# Nanobody mutations against an Actinomycetota toxin

The starting design is a nanobody (VHH) modelled with all three CDRs and part of its framework against a toxin from Actinomycetota. All structures and outcomes here are computational predictions, and none comes from an assay.

Target sequence (possibly one domain of the toxin): MRPQWGEVWWCDTVTAGRRPCVVLSRNAAISRLDKVLVVPATTTVRGLESEVELDPDHDAVPRWCVLNLDTPEVLPRSAFSERVGSLSFDRMQQVCRALAAAVDCR

Starting nanobody: QVQLQESGGGLVQAGGSLRLSCAASGNISSIDQMGWYRQAPGKEREFVAGITATGTKEADSVKGRFTISRDNAKNTVYLQMNSLKPEDTAVYYCAAFVEFQPDPYWGQGTQVTVSS

Predicted starting complex, target first:
């Protein structure tokens, strides 16, 4: 099974152990590269414009959590263990705006 | 090791109220979220409400009727359920989360039955 853009997967992260991650890489890159750009979920809330709040009522996550687009990771496919689901298109637009903020693209 | 002890469930008429309690004990310093989930017969367990150090969230289906709160001195989380409806009938589970450990801690569940 191949991860796709906007999906949520359990991943073994470099810095924070196993947690849900949202796939940021475009599908064309995933099909050609060994590594996938993701953003791991975190429980730490800092109130930054680079943050996107997720909740299990609306999102494919196991608990209330936050994506911090200041801390993306690049993971090999071997780090992906279980697909949780996909974020909505509207949610992924919020993610994209938060990433633009994180990298100062205005 | 975290232990969760739930109380407050029961039978109530539609329009009534109940207050559920969940007392946490054991190695509780690492808990960063507690919440309530429910499971009706034949349905998947669903989120009802959550609480962290910085905020609360209630599911859309219960917003305005249910309120989650916490007494830190007692390590106890509450779910105040008002204006109860028959569709609120379910087993209510308390949950405690330590980051993204794959298995959160769960209480034994408490039955809430709302008759019309």
């Amino acid at each position: 099974m191949r991860p796709q853009w906007g999906e949520v997967w359990w991943c073994d992260t470099v810095t924070a152990g196993r947690r849900p991650c949202v796939v940021l890489s475009r599908n064309a890159a995933i099909s050609r590269l060994d590594k996938v750009l993701v953003v791991p979920a975190t429980t730490t809330v800092r109130g930054l414009e680079s943050e996107v709040e997720l909740d299990p009522d609306h999102d494919a996550v196991p608990r209330w959590c936050v994506l911090n687009l200041d801390t993306p990771e690049v993971l090999p496919r071997s780090a992906f263990s279980e697909r949780v689901g996909s974020l909505s298109f509207d949610r992924m637009q919020q993610v994209c705006r938060a990433l633009a903020a994180a990298v100062d693209c205005r | 090791q975290v232990q969760l002890q739930e109380s407050g469930g029961g039978l109530v008429q539609a329009g009534g109220s109940l207050r559920l309690s969940c007392a946490a004990s054991g190695n509780i310093s690492s808990i960063d979220q507690m919440g309530w989930y429910r499971q009706a017969p034949g349905k998947e367990r669903e989120f009802v409400a959550g609480i962290t150090a910085t905020g609360t969230k209630e599911a859309d289906s219960v917003k305005g009727r249910f309120t989650i709160s916490r007494d830190n001195a007692k390590n106890t989380v509450y779910l105040q359920m008002n204006s109860l409806k028959p569709e609120d009938t379910a087993v209510y589970y308390c949950a405690a989360f330590v980051e993204f450990q794959p298995d959160p801690y769960w209480g034994q569940g408490t039955q809430v039955t709302v008759s019309s």

Numbering runs sequentially along each chain, without an antibody scheme. In CDR3, Phe100 nestles among the toxin's Trp10, Arg19, Pro20, Ala41, Thr42, Thr43, Arg63 and Cys65. CDR1 meets toxin Arg63 and Trp64, while CDR2 lies against toxin Trp64 and the acidic Glu53 and Asp55. Framework Phe47 rests on toxin Pro56 and Asp57.

Each mutant is built on and compared with the template, the best design up to that point.

## Tyrosine in place of Asp32, glutamate in place of Gln33

This CDR1 mutant is expected to be a far weaker binder, with no reliable pose. In the template, Asp32 forms a salt bridge with toxin Arg63, and Gln33 hydrogen-bonds to Arg63 and the Trp64 backbone. Tyrosine removes a charge and glutamate cannot donate a hydrogen bond, so either could be responsible.

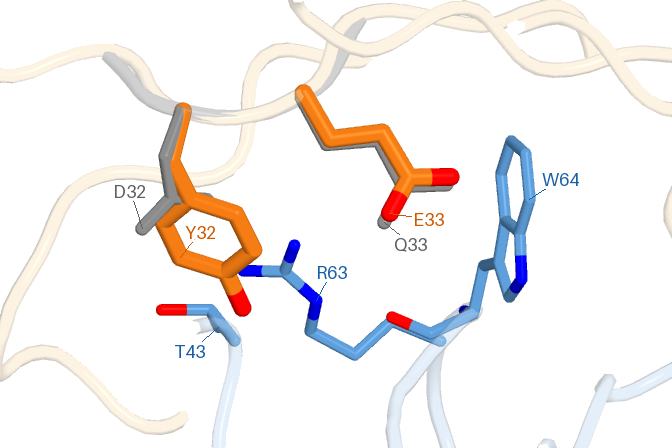
Tyr32 and Glu33 overlaid on the earlier pose near toxin Thr43, Arg63 and Trp64, with old side chains gray, new ones orange and toxin residues blue. Only one of the repeated predictions is pictured each time, with dashes for its possible hydrogen bonds; the text counts only contacts that most of the models share.

## Aspartate in place of Glu99

The modelled interaction gets stronger with this CDR3 mutation. Like glutamate, aspartate forms a salt bridge with toxin Arg19 and a backbone hydrogen bond to Arg63. The contacts do not explain the gain, though a shorter side chain may hold the charge more steadily. Asp99 joins the template.

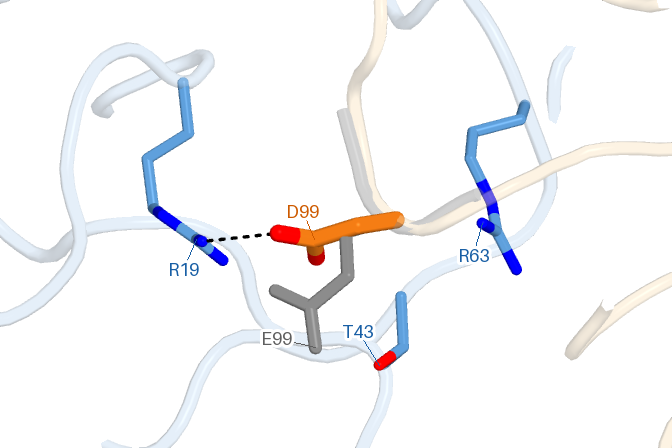
Aspartate in place of Glu99, with toxin Arg19, Thr43 and Arg63.

## Tyrosine in place of Phe100

Predicted binding becomes much weaker, and no dependable pose emerges. Tyrosine adds only a hydroxyl, which suggests that the toxin pocket around Phe100 lacks either room or a hydrogen-bonding partner for it. The template keeps phenylalanine.

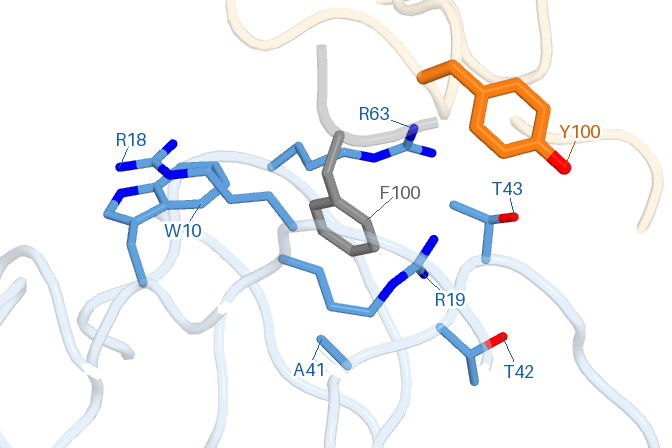
Tyr100 overlaid on the earlier pose among toxin Trp10, Arg19, Thr43 and Arg63.

## Asparagine in place of Gly50, tyrosine in place of Phe100

The pair is expected to bind far more weakly and cannot be placed with confidence. Gly50, in CDR2, only grazes toxin Trp64. Since Tyr100 alone has a similar outcome, this shows only that asparagine does not rescue it.

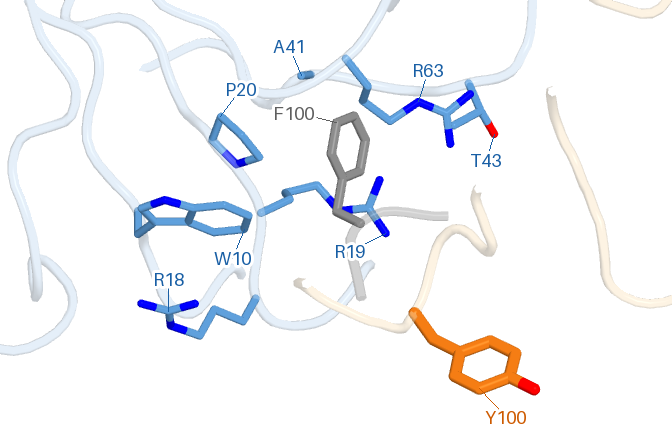
Tyr100 overlaid on the earlier pose near toxin Trp10, Pro20, Ala41 and Arg63.

## Leucine in place of both Asp99 and Phe100

Here the modelled interaction weakens sharply, leaving no trustworthy pose. Leu99 cannot pair with the charge of toxin Arg19, and Leu100, though hydrophobic, lacks the broad face of a ring. Their effects cannot be separated.

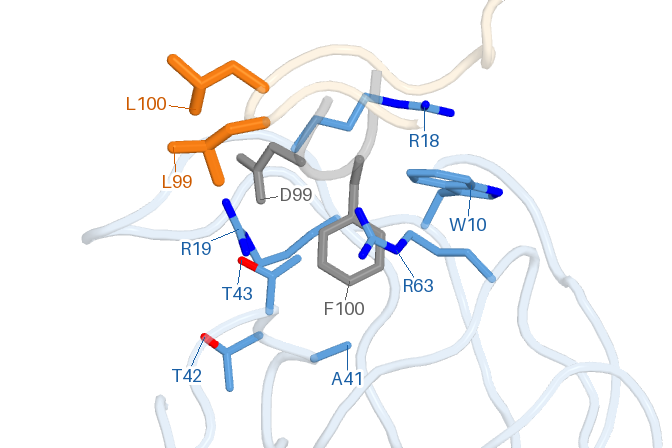
Leu99 and Leu100 overlaid on the earlier pose near toxin Trp10, Arg19 and Arg63.

## Leucine in place of Ile51, valine in place of Phe100

A much weaker binder is expected, again without a reliable pose. Ile51, in CDR2, only brushes toxin Trp64. Valine is probably too small to fill the space Phe100 occupies, although Leu51 may contribute.

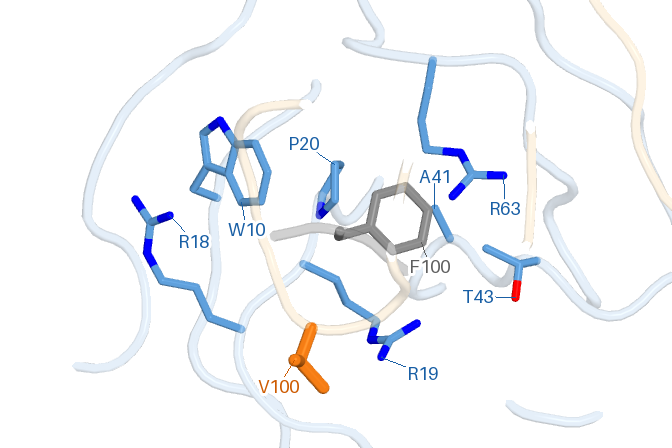
Val100 overlaid on the earlier pose near toxin Trp10, Arg19, Pro20 and Arg63.

## Alanine in place of Gly50, lysine in place of Phe100

The modelled interaction gets weaker. Ala50 packs against toxin Trp64, but Lys100 lies outside the pocket, skimming toxin Ala16, Gly17 and Arg18. The nanobody's Pro102 now meets toxin Trp10, and Asp99 loses its backbone bond to toxin Arg63. A positive charge plausibly suits neither the pocket's nonpolar surfaces nor its arginines.

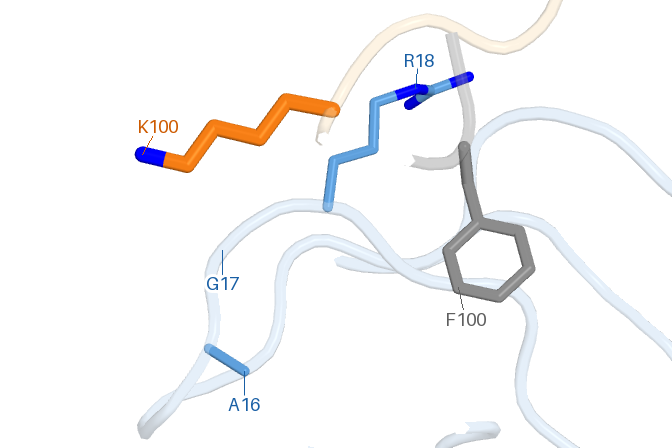
Lys100 near toxin Ala16, Gly17 and Arg18, with the old nanobody overlaid on the new pose.

## Leucine in place of both Ile51 and Asp99

This mutant is expected to be a far weaker binder, and its placement is uncertain even with Phe100 intact. Losing the salt bridge to toxin Arg19 is a likely cause, but neither leucine is tested alone.

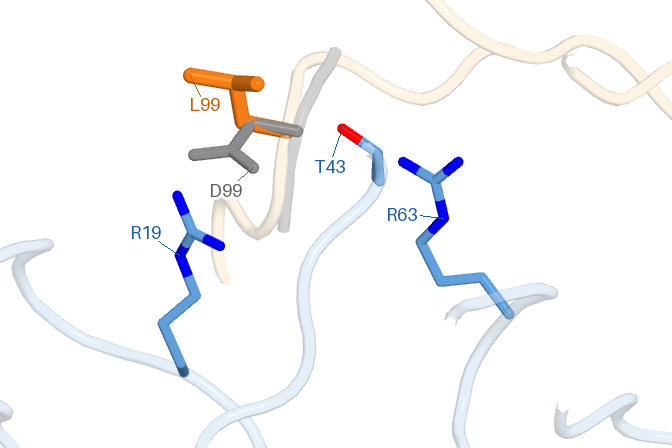
Leucine in place of Asp99, with toxin Arg19, Thr43 and Arg63.

## Alanine in place of Gly55, tyrosine in place of Lys57

With these CDR2 mutations, the modelled interaction gets much weaker and no convincing pose remains. Tyrosine gives up the salt bridge from Lys57 to toxin Asp55. The nanobody's Gly55 hardly reaches toxin Trp64, but glycine permits backbone turns that alanine may strain.

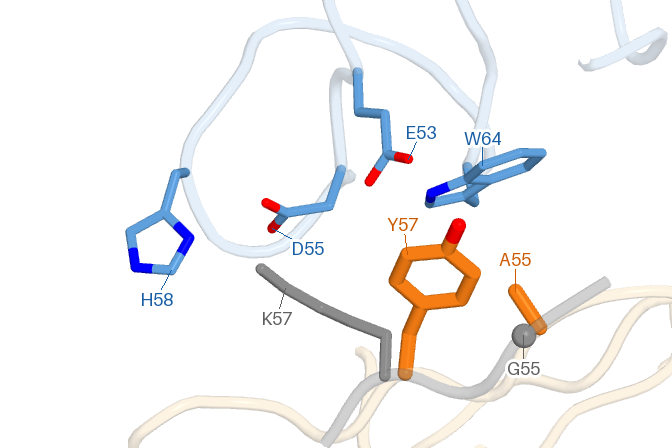
Ala55 and Tyr57, with toxin Glu53, Asp55, His58 and Trp64.

## Isoleucine in place of Thr52, proline in place of Phe97

Expected binding is far weaker, with no settled pose. In the template, Thr52 leans on toxin Trp64 and Phe97 on toxin Arg63. Isoleucine could crowd the tryptophan, while proline removes an aromatic ring and may distort CDR3.

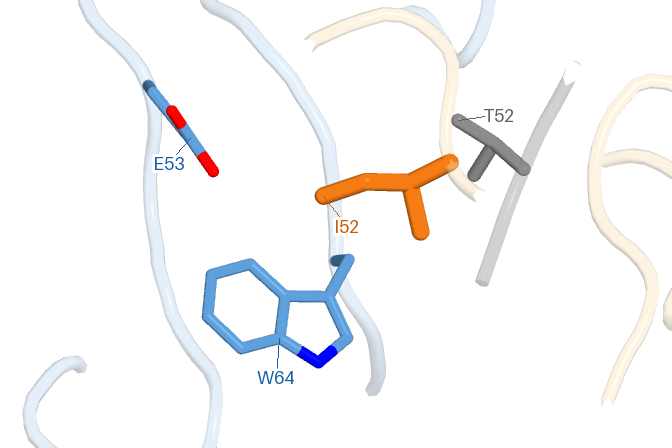
Isoleucine in place of Thr52, with toxin Glu53 and Trp64.

## Serine in place of Thr52, lysine in place of Thr56

This CDR2 mutant is expected to be a stronger binder. Ser52 touches toxin Trp64 more lightly than threonine does, and position 56 stays at the fringe of that ring. These contacts offer no clear explanation, and neither mutation can take the credit alone. Both enter the template.

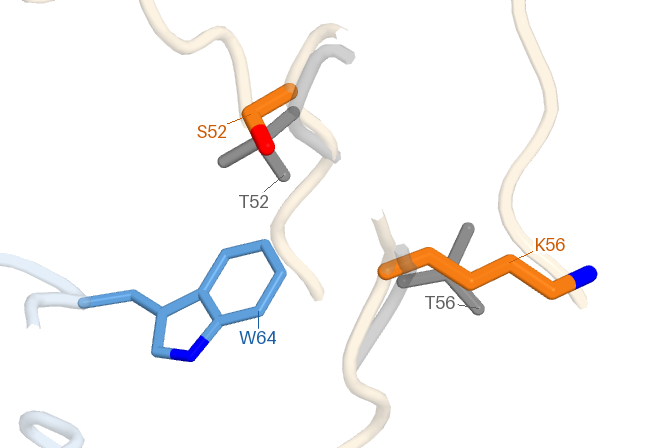
Ser52 and Lys56, with toxin Trp64.

## Lysine in place of Phe97

The modelled interaction becomes far weaker, and the nanobody has no reliable placement. Phe97 packs against toxin Arg63, and aromatic rings pair well with arginine. Lysine removes the ring and probably sets one positive charge against another.

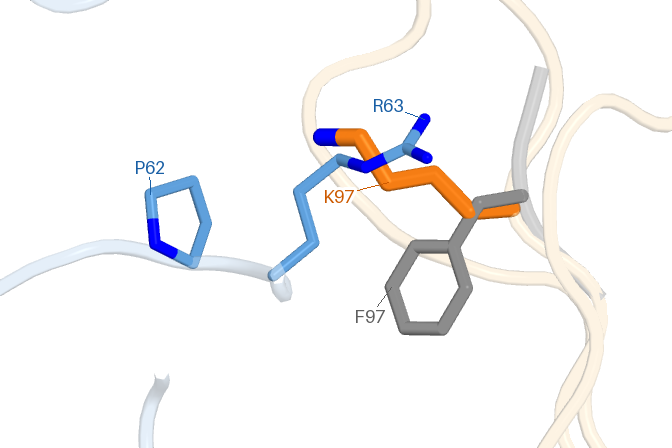
Lys97 overlaid on the earlier pose near toxin Pro62 and Arg63.

## Arginine in place of Lys57, tyrosine in place of Phe100

Together these give a much weaker predicted binder. Arg57 keeps the salt bridge to toxin Asp55 and adds one to Glu53, while Ser52 packs on toxin Trp64. However, Tyr100 sits outside the pocket against toxin Gly17, and toxin Arg63 loses Gln33's packing and Asp99's backbone bond. Given its effect alone, Tyr100 is the likelier cause.

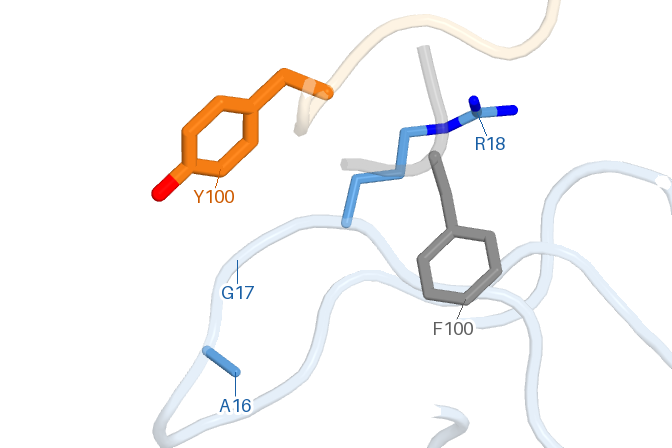
Tyr100 near toxin Ala16, Gly17 and Arg18, with the old nanobody overlaid on the new pose.

## Asparagine in place of Lys57

The modelled interaction gets weaker. Asn57 still packs on toxin Trp64 but loses both the salt bridge and the packing with toxin Asp55. It seems too short to span the two residues.

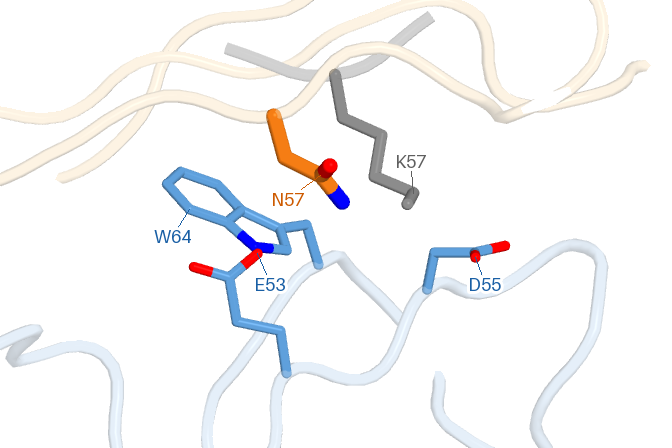
Asparagine in place of Lys57, with toxin Glu53, Asp55 and Trp64.

## Serine in place of Ile51, tryptophan in place of Lys56

The mutant is expected to be a much weaker binder. Ser51 gains a backbone hydrogen bond to toxin Trp64, and Ser52 packs on that ring, but Trp56 finds no lasting contact. Lys57 stops packing on toxin Asp55, and Ala59 leaves toxin Asp57. Removing the hydrophobic Ile51 may unsettle CDR2, though the cause is not isolated.

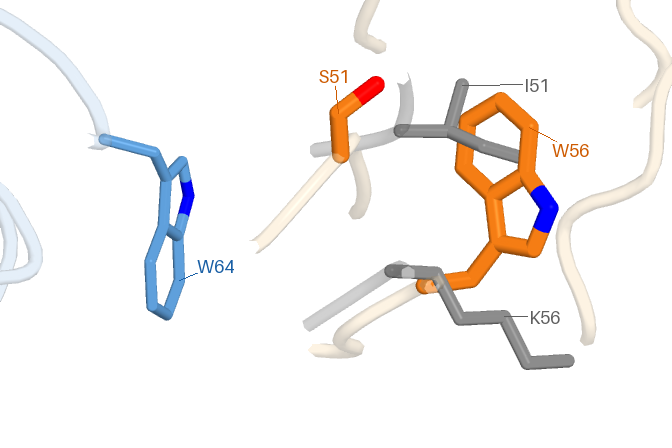
Ser51 and Trp56, with toxin Trp64.

## Tyrosine in place of Lys57, isoleucine in place of Val98

The modelled interaction gets stronger, and both mutations are kept. Tyr57 trades the salt bridge for a hydrogen bond to toxin Asp55 and packs across toxin Glu53, Asp55 and Trp64. Ile98, like valine, only skims toxin Arg63.

The framework contacts also shift. Phe47 packs on toxin Asp55 and swaps its packing on toxin Asp57 for a backbone hydrogen bond. The nanobody's Ala59 and Asp60 lose contacts with that aspartate, and its Glu46 brings a like charge close to it.

Tyrosine's broad packing plausibly helps, but Ile98 may too. The earlier loss with Tyr57 could reflect its partner Ala55 or the older template.

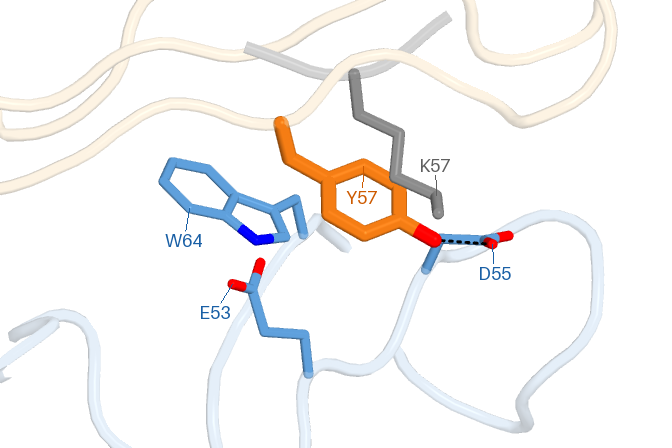
Tyrosine in place of Lys57, with toxin Glu53, Asp55 and Trp64.

## The final design

The best design carries Ser52, Lys56, Tyr57, Ile98 and Asp99. It has a confidently modelled interface and is expected to be a far stronger binder than the starting nanobody.

Final nanobody: QVQLQESGGGLVQAGGSLRLSCAASGNISSIDQMGWYRQAPGKEREFVAGISATGKYEADSVKGRFTISRDNAKNTVYLQMNSLKPEDTAVYYCAAFIDFQPDPYWGQGTQVTVSS

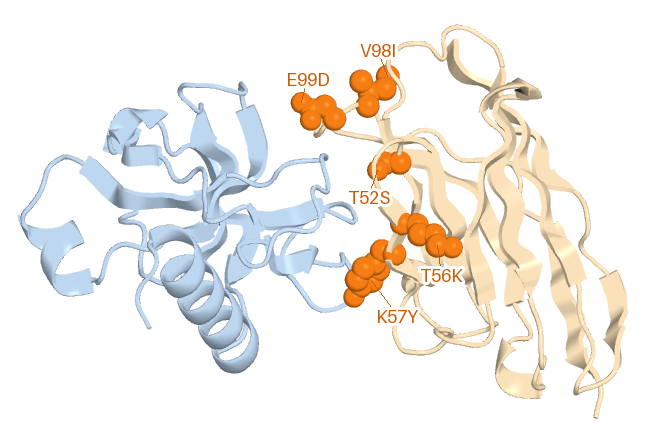
The final complex, with the toxin pale blue, the nanobody pale orange and side chains that differ from the start as orange spheres.

## What the toxin wants from a binder

The predictions favor phenylalanine at nanobody position 100, in the pocket that includes toxin Trp10, Pro20 and Cys65. Every mutant replacing it fares worse, although only tyrosine is tested alone. Position 99 suits an acid facing toxin Arg19, preferably aspartate. Around toxin Arg63, the favored designs keep acidic Asp32, polar Gln33 and aromatic Phe97.

Position 57 appears to need a side chain that reaches both toxin Asp55 and Trp64, as lysine and tyrosine do. Small Ser52 does well together with Lys56, and the modelled gains all retain Ile51 and Gly55.

The predictions argue against a hydroxyl on the ring at 100, a positive charge beside toxin Arg63, loss of the acid at 99 and a short side chain at 57.